# Substitutions in a minibinder against a DUF1845 protein

The target is a DUF1845 domain-containing protein from Legionellaceae.

Target sequence: MKAEITLNLRTREVYKLFERKISGDRLFIDVILHKMNIAIGQSRKPNPMALKMLSEMEQQLNSLTNAFASEIRRFEELLAKKKEFKGKQINFVMQFHPKIIVCNPLSIKLAELIEIYDQLIATLKLLRLAGCFETDQAYFIHMKQKQKLTNQSLSRIILG

Starting binder sequence: MGFTEEEKKLLSKALDIIAFYDFNKEYAGLYPEYGTNATEAQAEEFAKILKVLLDKFDAQEAQ

Modelled complex:
Amino acid sequence: MKAEITLNLRTREVYKLFERKISGDRLFIDVILHKMNIAIGQSRKPNPMALKMLSEMEQQLNSLTNAFASEIRRFEELLAKKKEFKGKQINFVMQFHPKIIVCNPLSIKLAELIEIYDQLIATLKLLRLAGCFETDQAYFIHMKQKQKLTNQSLSRIILG
Amino acid sequence: MGFTEEEKKLLSKALDIIAFYDFNKEYAGLYPEYGTNATEAQAEEFAKILKVLLDKFDAQEAQ
């Protein structure tokens, strides 16, 4: 029996993770979940390497989640200095509700990472709107960097 | 897992190219000066490479 988490995403950039195909019709997200399930299945047998792999996956997900949370706090401090935004509520028009099948605790951590990544991208969009970037190029460099960091961390789960 | 170091490098490159092509599709239409080092043809080529490597891994897991 399997359960689902429905994510609440505000950015198309993060939602594209759920549309990405990497091997014929295989979705990137499905390959990641498959690798997590293999590692968890192996840890139920006496296998110290499987336990090490699980620990490394968990540490990698936590490390990136914490790094993104820290950047969100820093960027929100910059946003707070902009008086033009004081007392205003800005809501994103588009919302996305992709689903992750929850078979294990790592899939919950994956969902948490994707939501904090979405929050970071949404925060970058607010900074651009508030005029906090000198150029659009500076904004797009941040967007590319966050996408690259996320891709690298998730790709490591596939590589083992 | 079951990949050689050479296979890991190829997998990593292929995953990066596909991800970067996804980014380019979103932004190249709006900001052509930020389009890119990854083309649709490259993304298709690396998707075939990924299929070969992931099928090899799946076959090893079945043993």
């Amino acid at each position: 029996m399997k359960a689902e988490i429905t994510l609440n995403l505000r950015t198309r950039e993060v939602y594209k993770l759920f549309e990405r195909k990497i091997s014929g019709d295989r979705l990137f997200i499905d390959v990641i979940l498959h690798k997590m399930n293999i590692a968890i299945g192996q840890s139920r047998k006496p296998n110290p390497m499987a336990l090490k792999m699980l620990s490394e996956m968990e540490q990698q997900l936590n490390s990136l989640t914490n790094a993104f949370a820290s950047e969100i706090r820093r960027f929100e401090e910059l946003l707070a200095k902009k008086k033009e935004f004081k007392g205003k509520q800005i809501n994103f028009v588009m919302q996305f509700h992709p689903k992750i099948i929850v078979c294990n605790p790592l899939s919950i951590k994956l969902a948490e990472l994707i939501e904090i990544y979405d929050q970071l991208i949404a925060t970058l969009k607010l900074l651009r709107l508030a005029g906090c970037f000198e150029t659009d190029q500076a904004y797009f460099i941040h967007m590319k960097q966050k996408q690259k960091l996320t891709n690298q961390s998730l790709s490591r789960i596939i590589l083992g | 897992m079951g990949f050689t170091e050479e296979e890991k490098k190829l997998l990593s490159k292929a995953l990066d190219i596909i991800a970067f092509y996804d980014f380019n599709k979103e932004y190249a239409g709006l900001y052509p000066e930020y389009g890119t080092n990854a083309t649709e043809a490259q993304a298709e080529e690396f998707a075939k490479i990924l299929k070969v490597l992931l099928d090899k891994f799946d076959a090893q897991e079945a043993q």

All structures and binding effects here are computed, not measured.

## 1. Mutant F23→D

Is binding stronger or weaker with the binder substitution F23→D?

Prediction: Stronger. In helix 1, F23 rests against target M143, K144 and Q147. Aspartate keeps the Q147 contact, forms a salt bridge with target R20 and hydrogen-bonds to N151, while its backbone bonds to K16. These polar, partly basic surroundings probably suit a carboxylate better than a ring. This mutant becomes the template, the design that receives further substitutions.

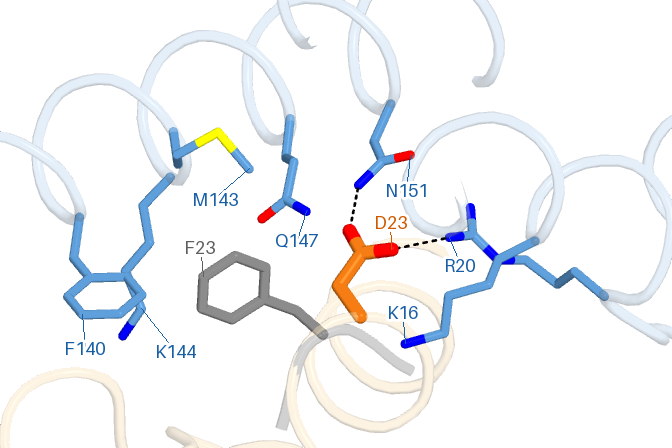
F23→D near target K16, R20, Q147 and N151, with the old side chain gray, the new one orange and target residues blue. Only one of the repeated predictions is pictured each time, with dashes for its possible hydrogen bonds; the text counts only contacts that most of the models share.

## 2. Mutant K8→Q

Is K8→Q good or bad for binding?

Prediction: Neither. Both side chains only graze target L159 from helix 1, so the charge seems to contribute little. The template stays.

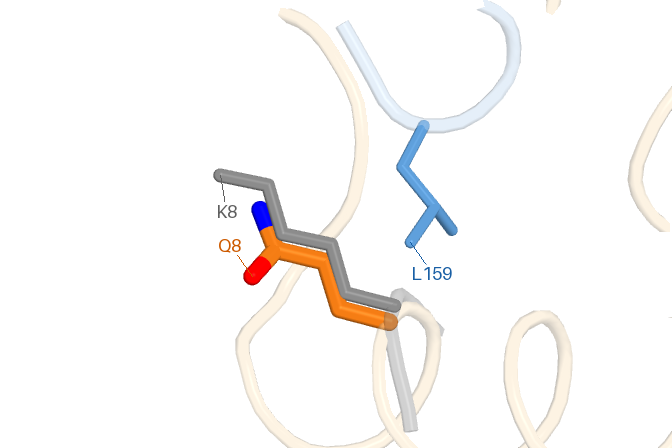
K8→Q beside target L159.

## 3. Mutant I18→L, E26→Y, F57→Y

Are I18→L, E26→Y and F57→Y tolerated together without loss of affinity?

Prediction: No, much affinity is lost. In the template, I18 brushes target K21 and I22, E26 pairs with target R12 and K16, and F57 leans on target K35 and I38. The mutant cannot be placed reliably on the target, so contacts cannot assign the blame. It is set aside.

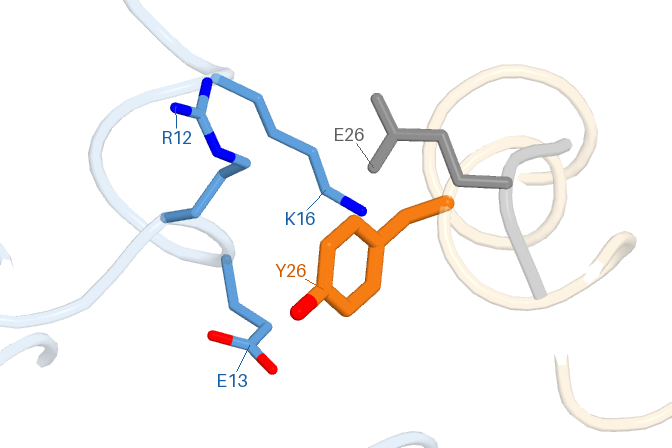
E26→Y with target R12, E13 and K16.

## 4. Mutant A47→K

What is A47→K likely to do to binding?

Prediction: Likely enhance it. In helix 2, alanine hardly reaches target S23, whereas lysine lies against target I22. Binder L54 also meets target V31. Lysine's long hydrocarbon stem may help by covering the isoleucine in this target loop. K47 joins the template.

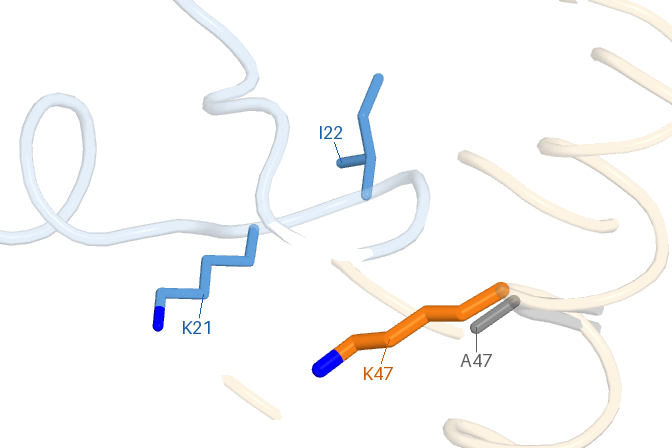
A47→K beside target K21 and I22.

## 5. Mutant L50→S

Is binding lower or higher after L50→S?

Prediction: Much higher. Leucine in helix 2 presses on target I22, while serine hydrogen-bonds to that residue's backbone. Binder S12 gains contact with target L159, and binder K51 with target S23. A smaller side chain plausibly lets the helix settle against the loop. S50 is carried forward.

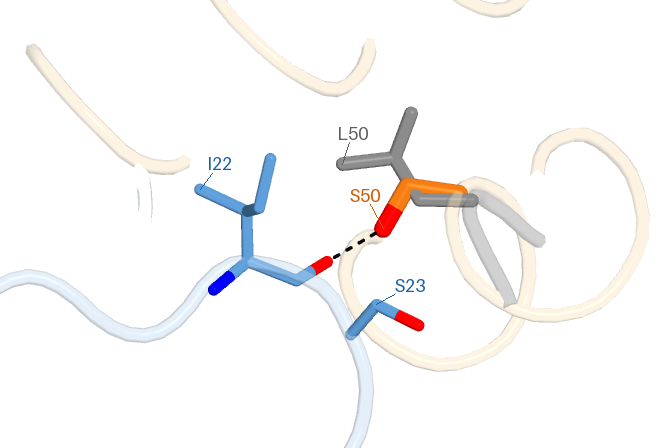
L50→S beside target I22 and S23.

## 6. Mutant F20→D, E26→P, F57→S

Are F20→D, E26→P and F57→S expected to increase affinity?

Prediction: Yes. F20 has no lasting partner, but D20 forms a salt bridge from helix 1 to target K144. In the binder's loop, P26 gives up glutamate's bridge to target K16. In helix 2, S57 trades packing against target K35 and I38 for a hydrogen bond to K35.

Binder N24 and E61 also gain hydrogen bonds to target K144 and H34, respectively. The new polar contacts may outweigh the losses, though no single substitution can take the credit. All three enter the template.

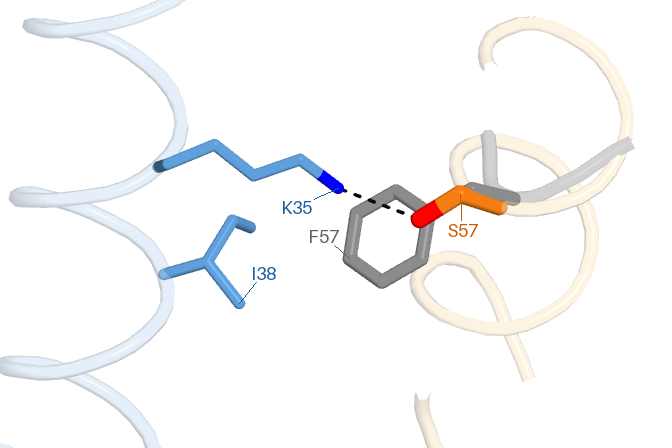
F57→S beside target K35 and I38.

## 7. Mutant Y34→F

Does Y34→F make binding stronger or weaker?

Prediction: Neither; about equal. The ring in the binder's loop still touches target F140 and K144 and adds Q137, but loses its hydrogen bond to Q147. Binder D20's salt bridge also disappears. The hydroxyl appears dispensable, and the template keeps Y34.

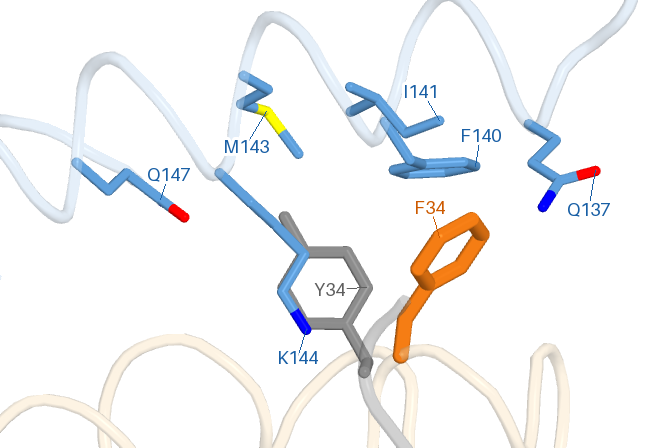
Y34→F among target Q137, F140, K144 and Q147.

## 8. Mutant K8→I, L15→F, Y27→R

Good or bad for binding: K8→I, L15→F and Y27→R?

Prediction: Bad. I8 now sits against target S155, R156 and L159, and F15 adds target F28 and N151 to leucine's partners, I22, S155 and I158. However, R27 loses tyrosine's hydrogen bond to target E13 and its packing against F140, and the binder shifts. Extra helix contacts may not repay a lost loop anchor, though the causes cannot be separated. The template stands.

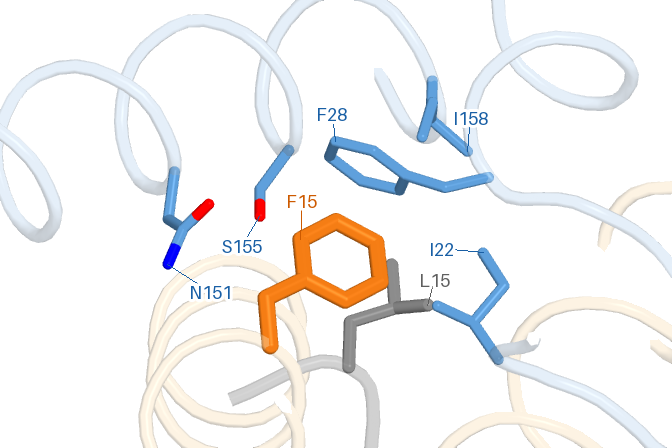
L15→F among target I22, F28, N151, S155 and I158.

## 9. Mutant A19→L

Is A19→L tolerated without loss of affinity?

Prediction: Yes, with affinity unchanged. Leucine keeps alanine's contacts with target R20 and N151 and reaches F28, while binder I18 loses touch with R20. There seems to be room here but no reward for filling it. A19 stays.

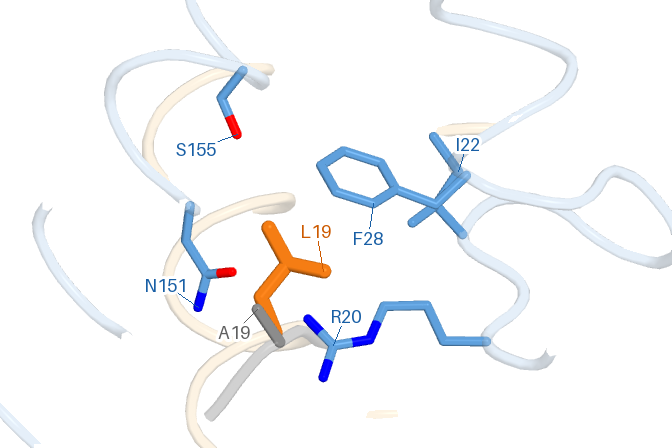
A19→L near target R20, F28 and N151.

## 10. Mutant S50→D

What is S50→D likely to do to binding?

Prediction: Likely diminish it. Aspartate touches target I22 but hydrogen-bonds to the backbone of S23 instead. Binder K47 leaves target K21 and I22 for a backbone bond with G24. A larger, charged group probably fits poorly so close to this loop. The template retains serine.

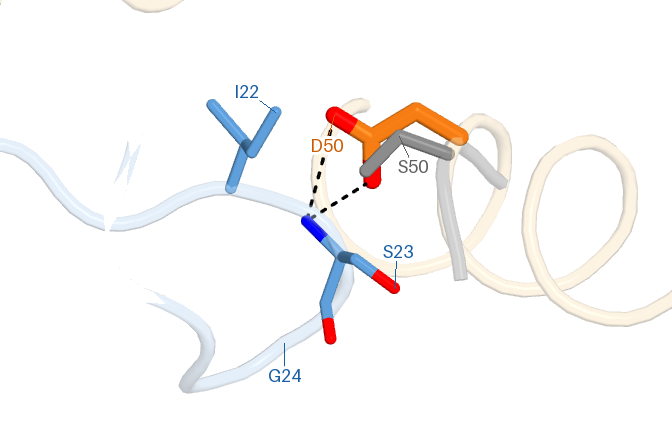
S50→D beside target I22, S23 and G24.

## 11. Mutant D22→N

Is binding lower or higher after D22→N?

Prediction: Essentially the same. This helix 1 residue still lies against target R20, with a hydrogen bond replacing the salt bridge. A neutral partner may suffice because binder D23 supplies a negative charge nearby. D22 stays.

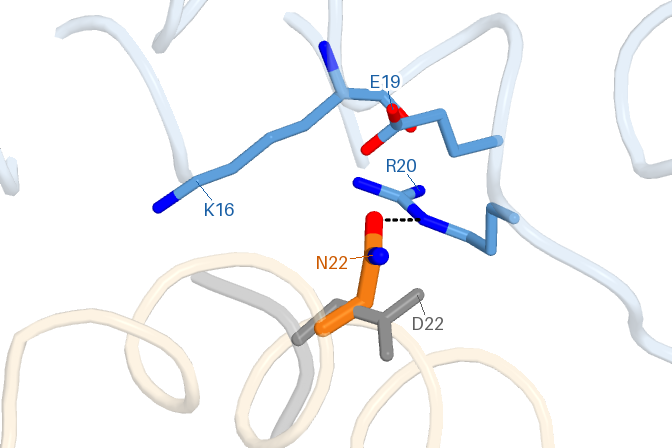
D22→N near target K16, E19 and R20.

## 12. Mutant S50→A

Is S50→A expected to increase affinity?

Prediction: No change is expected. Alanine loses the hydrogen bond to target I22 and only skims I22 and S23. Since it matches serine, while leucine and aspartate fare worse, small size probably matters more than the bond. The template is unchanged.

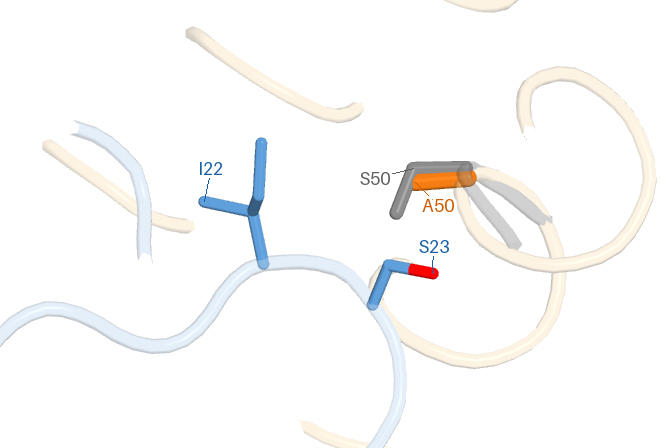
S50→A beside target I22 and S23.

## 13. Mutant P26→Y

Which word fits binding after P26→Y: stronger or weaker?

Prediction: Neither. Proline scarcely meets target K16, and tyrosine finds no stable partner, suggesting that neither adds much to the interface. P26 stays.

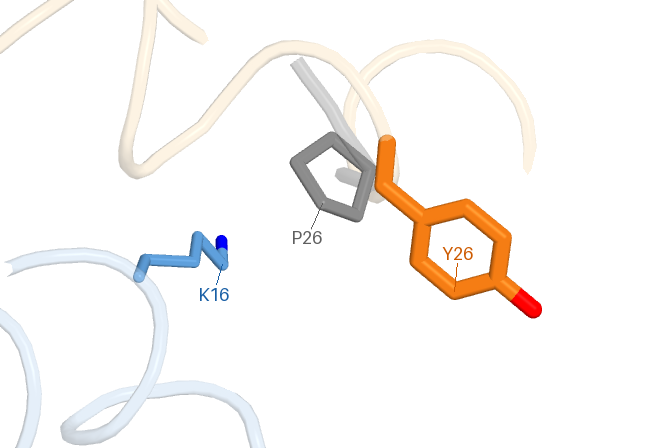
P26→Y near target K16.

## 14. Mutant L30→P, Y34→F, S57→L

Are L30→P, Y34→F and S57→L good or bad for binding?

Prediction: Very bad. No trustworthy bound arrangement emerges, so the cause is uncertain. Y34→F is neutral alone, which points to the other substitutions or the combination. L30 has no regular target partner, but proline could distort its loop, and L57 cannot make serine's side-chain hydrogen bond to target K35. None is kept.

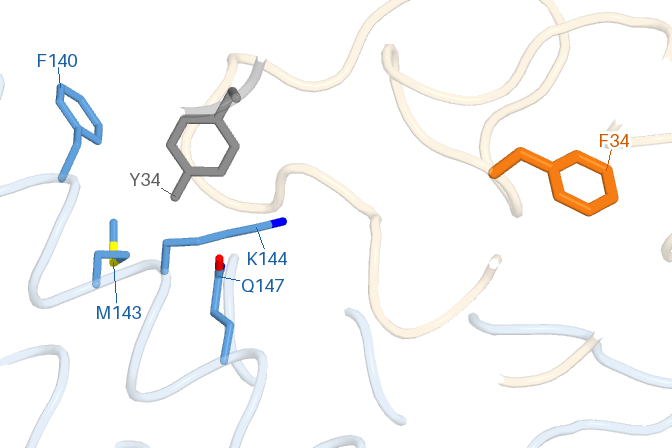
Y34→F near target F140, K144 and Q147, with the mutant laid onto the template's pose.

## 15. Mutant L15→Q, D23→A, Y34→W

Can the binder take L15→Q, D23→A and Y34→W without losing affinity?

Prediction: No, affinity falls. Q15 still meets target I22 and S155 but loses I158. A23 gives up the salt bridge to target R20 and the hydrogen bond to N151. W34 stays against target F140 and K144 without bonding to Q147. Any of these losses may contribute, and the template stands.

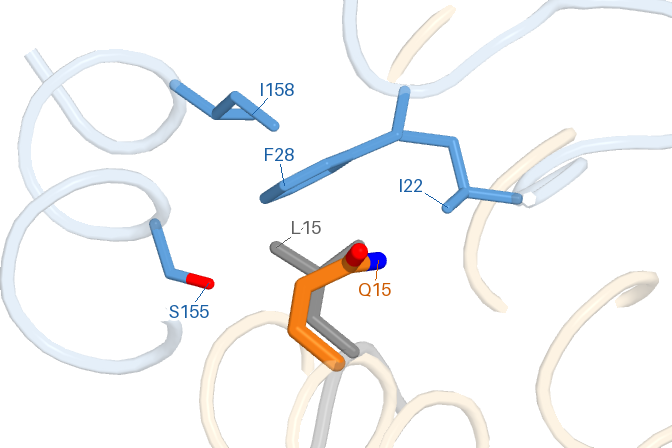
L15→Q among target I22, F28, S155 and I158.

## 16. Mutant E33→R

What is E33→R likely to do to binding?

Prediction: Likely nothing. Glutamate in the binder's loop rests on target Q137 and F140, whereas arginine makes no persistent contact. That packing appears to count for little. E33 stays.

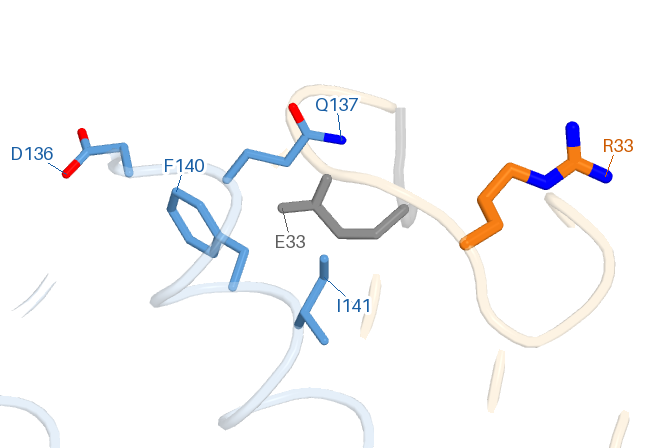
E33→R near target D136, Q137 and F140.

## 17. Mutant S12→Y

Does S12→Y leave binding lower or higher?

Prediction: About the same. Serine in helix 1 touches target L159, and tyrosine extends to Q152 and S155 as well. Binder D16 also gains a salt bridge to target K148. The contacts do not explain the lack of benefit. S12 stays.

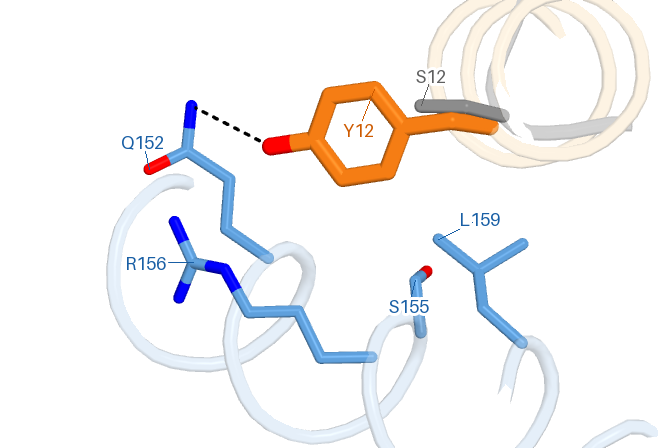
S12→Y beside target Q152, S155 and L159.

## 18. Mutant D23→K, Y27→W, D55→N

Should D23→K, Y27→W and D55→N increase affinity?

Prediction: No; a large decrease is expected, and the mutant has no dependable placement. K23 may be repelled by target R20, which pairs with aspartate, and W27 may disturb tyrosine's site at target E13 and F140. D55 has no stable target contact to lose. These effects are not isolated, and none of the substitutions is kept.

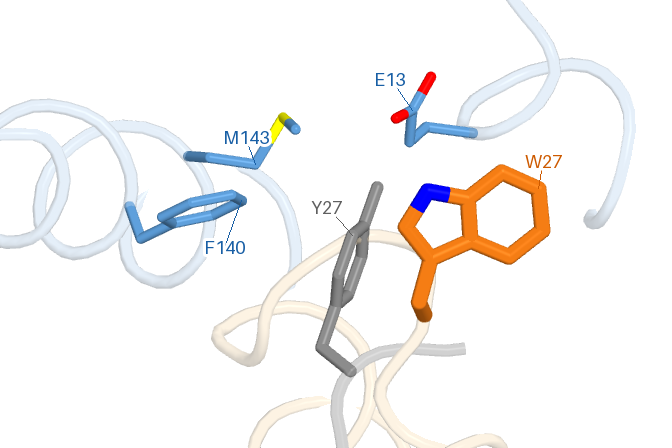
Y27→W near target E13, F140 and M143, with the mutant laid onto the template's pose.

## What this target wants from a binder

The best design overall is mutant 6, carrying F20→D, F23→D, E26→P, A47→K, L50→S and F57→S. It is predicted to bind far better than the start, with a confidently modelled interface.

Final sequence: MGFTEEEKKLLSKALDIIADYDDNKPYAGLYPEYGTNATEAQAEEFKKISKVLLDKSDAQEAQ

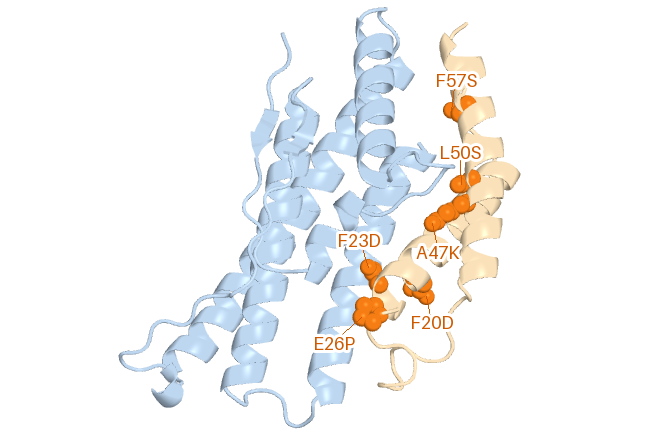
The final complex, with the target pale blue, the binder pale orange and side chains that differ from the start as orange spheres.

Along helix 1, the predictions favor aspartate at binder position 23, facing target R20 and N151. Position 22 accepts aspartate or asparagine, and D20 pairs with target K144, though its own benefit is not isolated. Nonpolar binder L11, L15 and I18 cover target I22, I158 and L159. In the binder's loop, aromatic Y27, Y31 and Y34 gather around target F140, with phenylalanine serving equally well at 34.

Along helix 2, the predictions favor lysine over alanine at 47 and, above all, a small serine or alanine at 50, both beside target I22. Polar binder S57, D58 and E61 meet target R26, H34 and K35.

They argue against leucine or aspartate at 50, phenylalanine at 23, and the tested combinations that replace D23 or Y27 or put proline at 30. Even the mild-looking I18→L and F57→Y fare badly alongside E26→Y. Extra bulk at binder 12, 19 or 26 brings no predicted gain.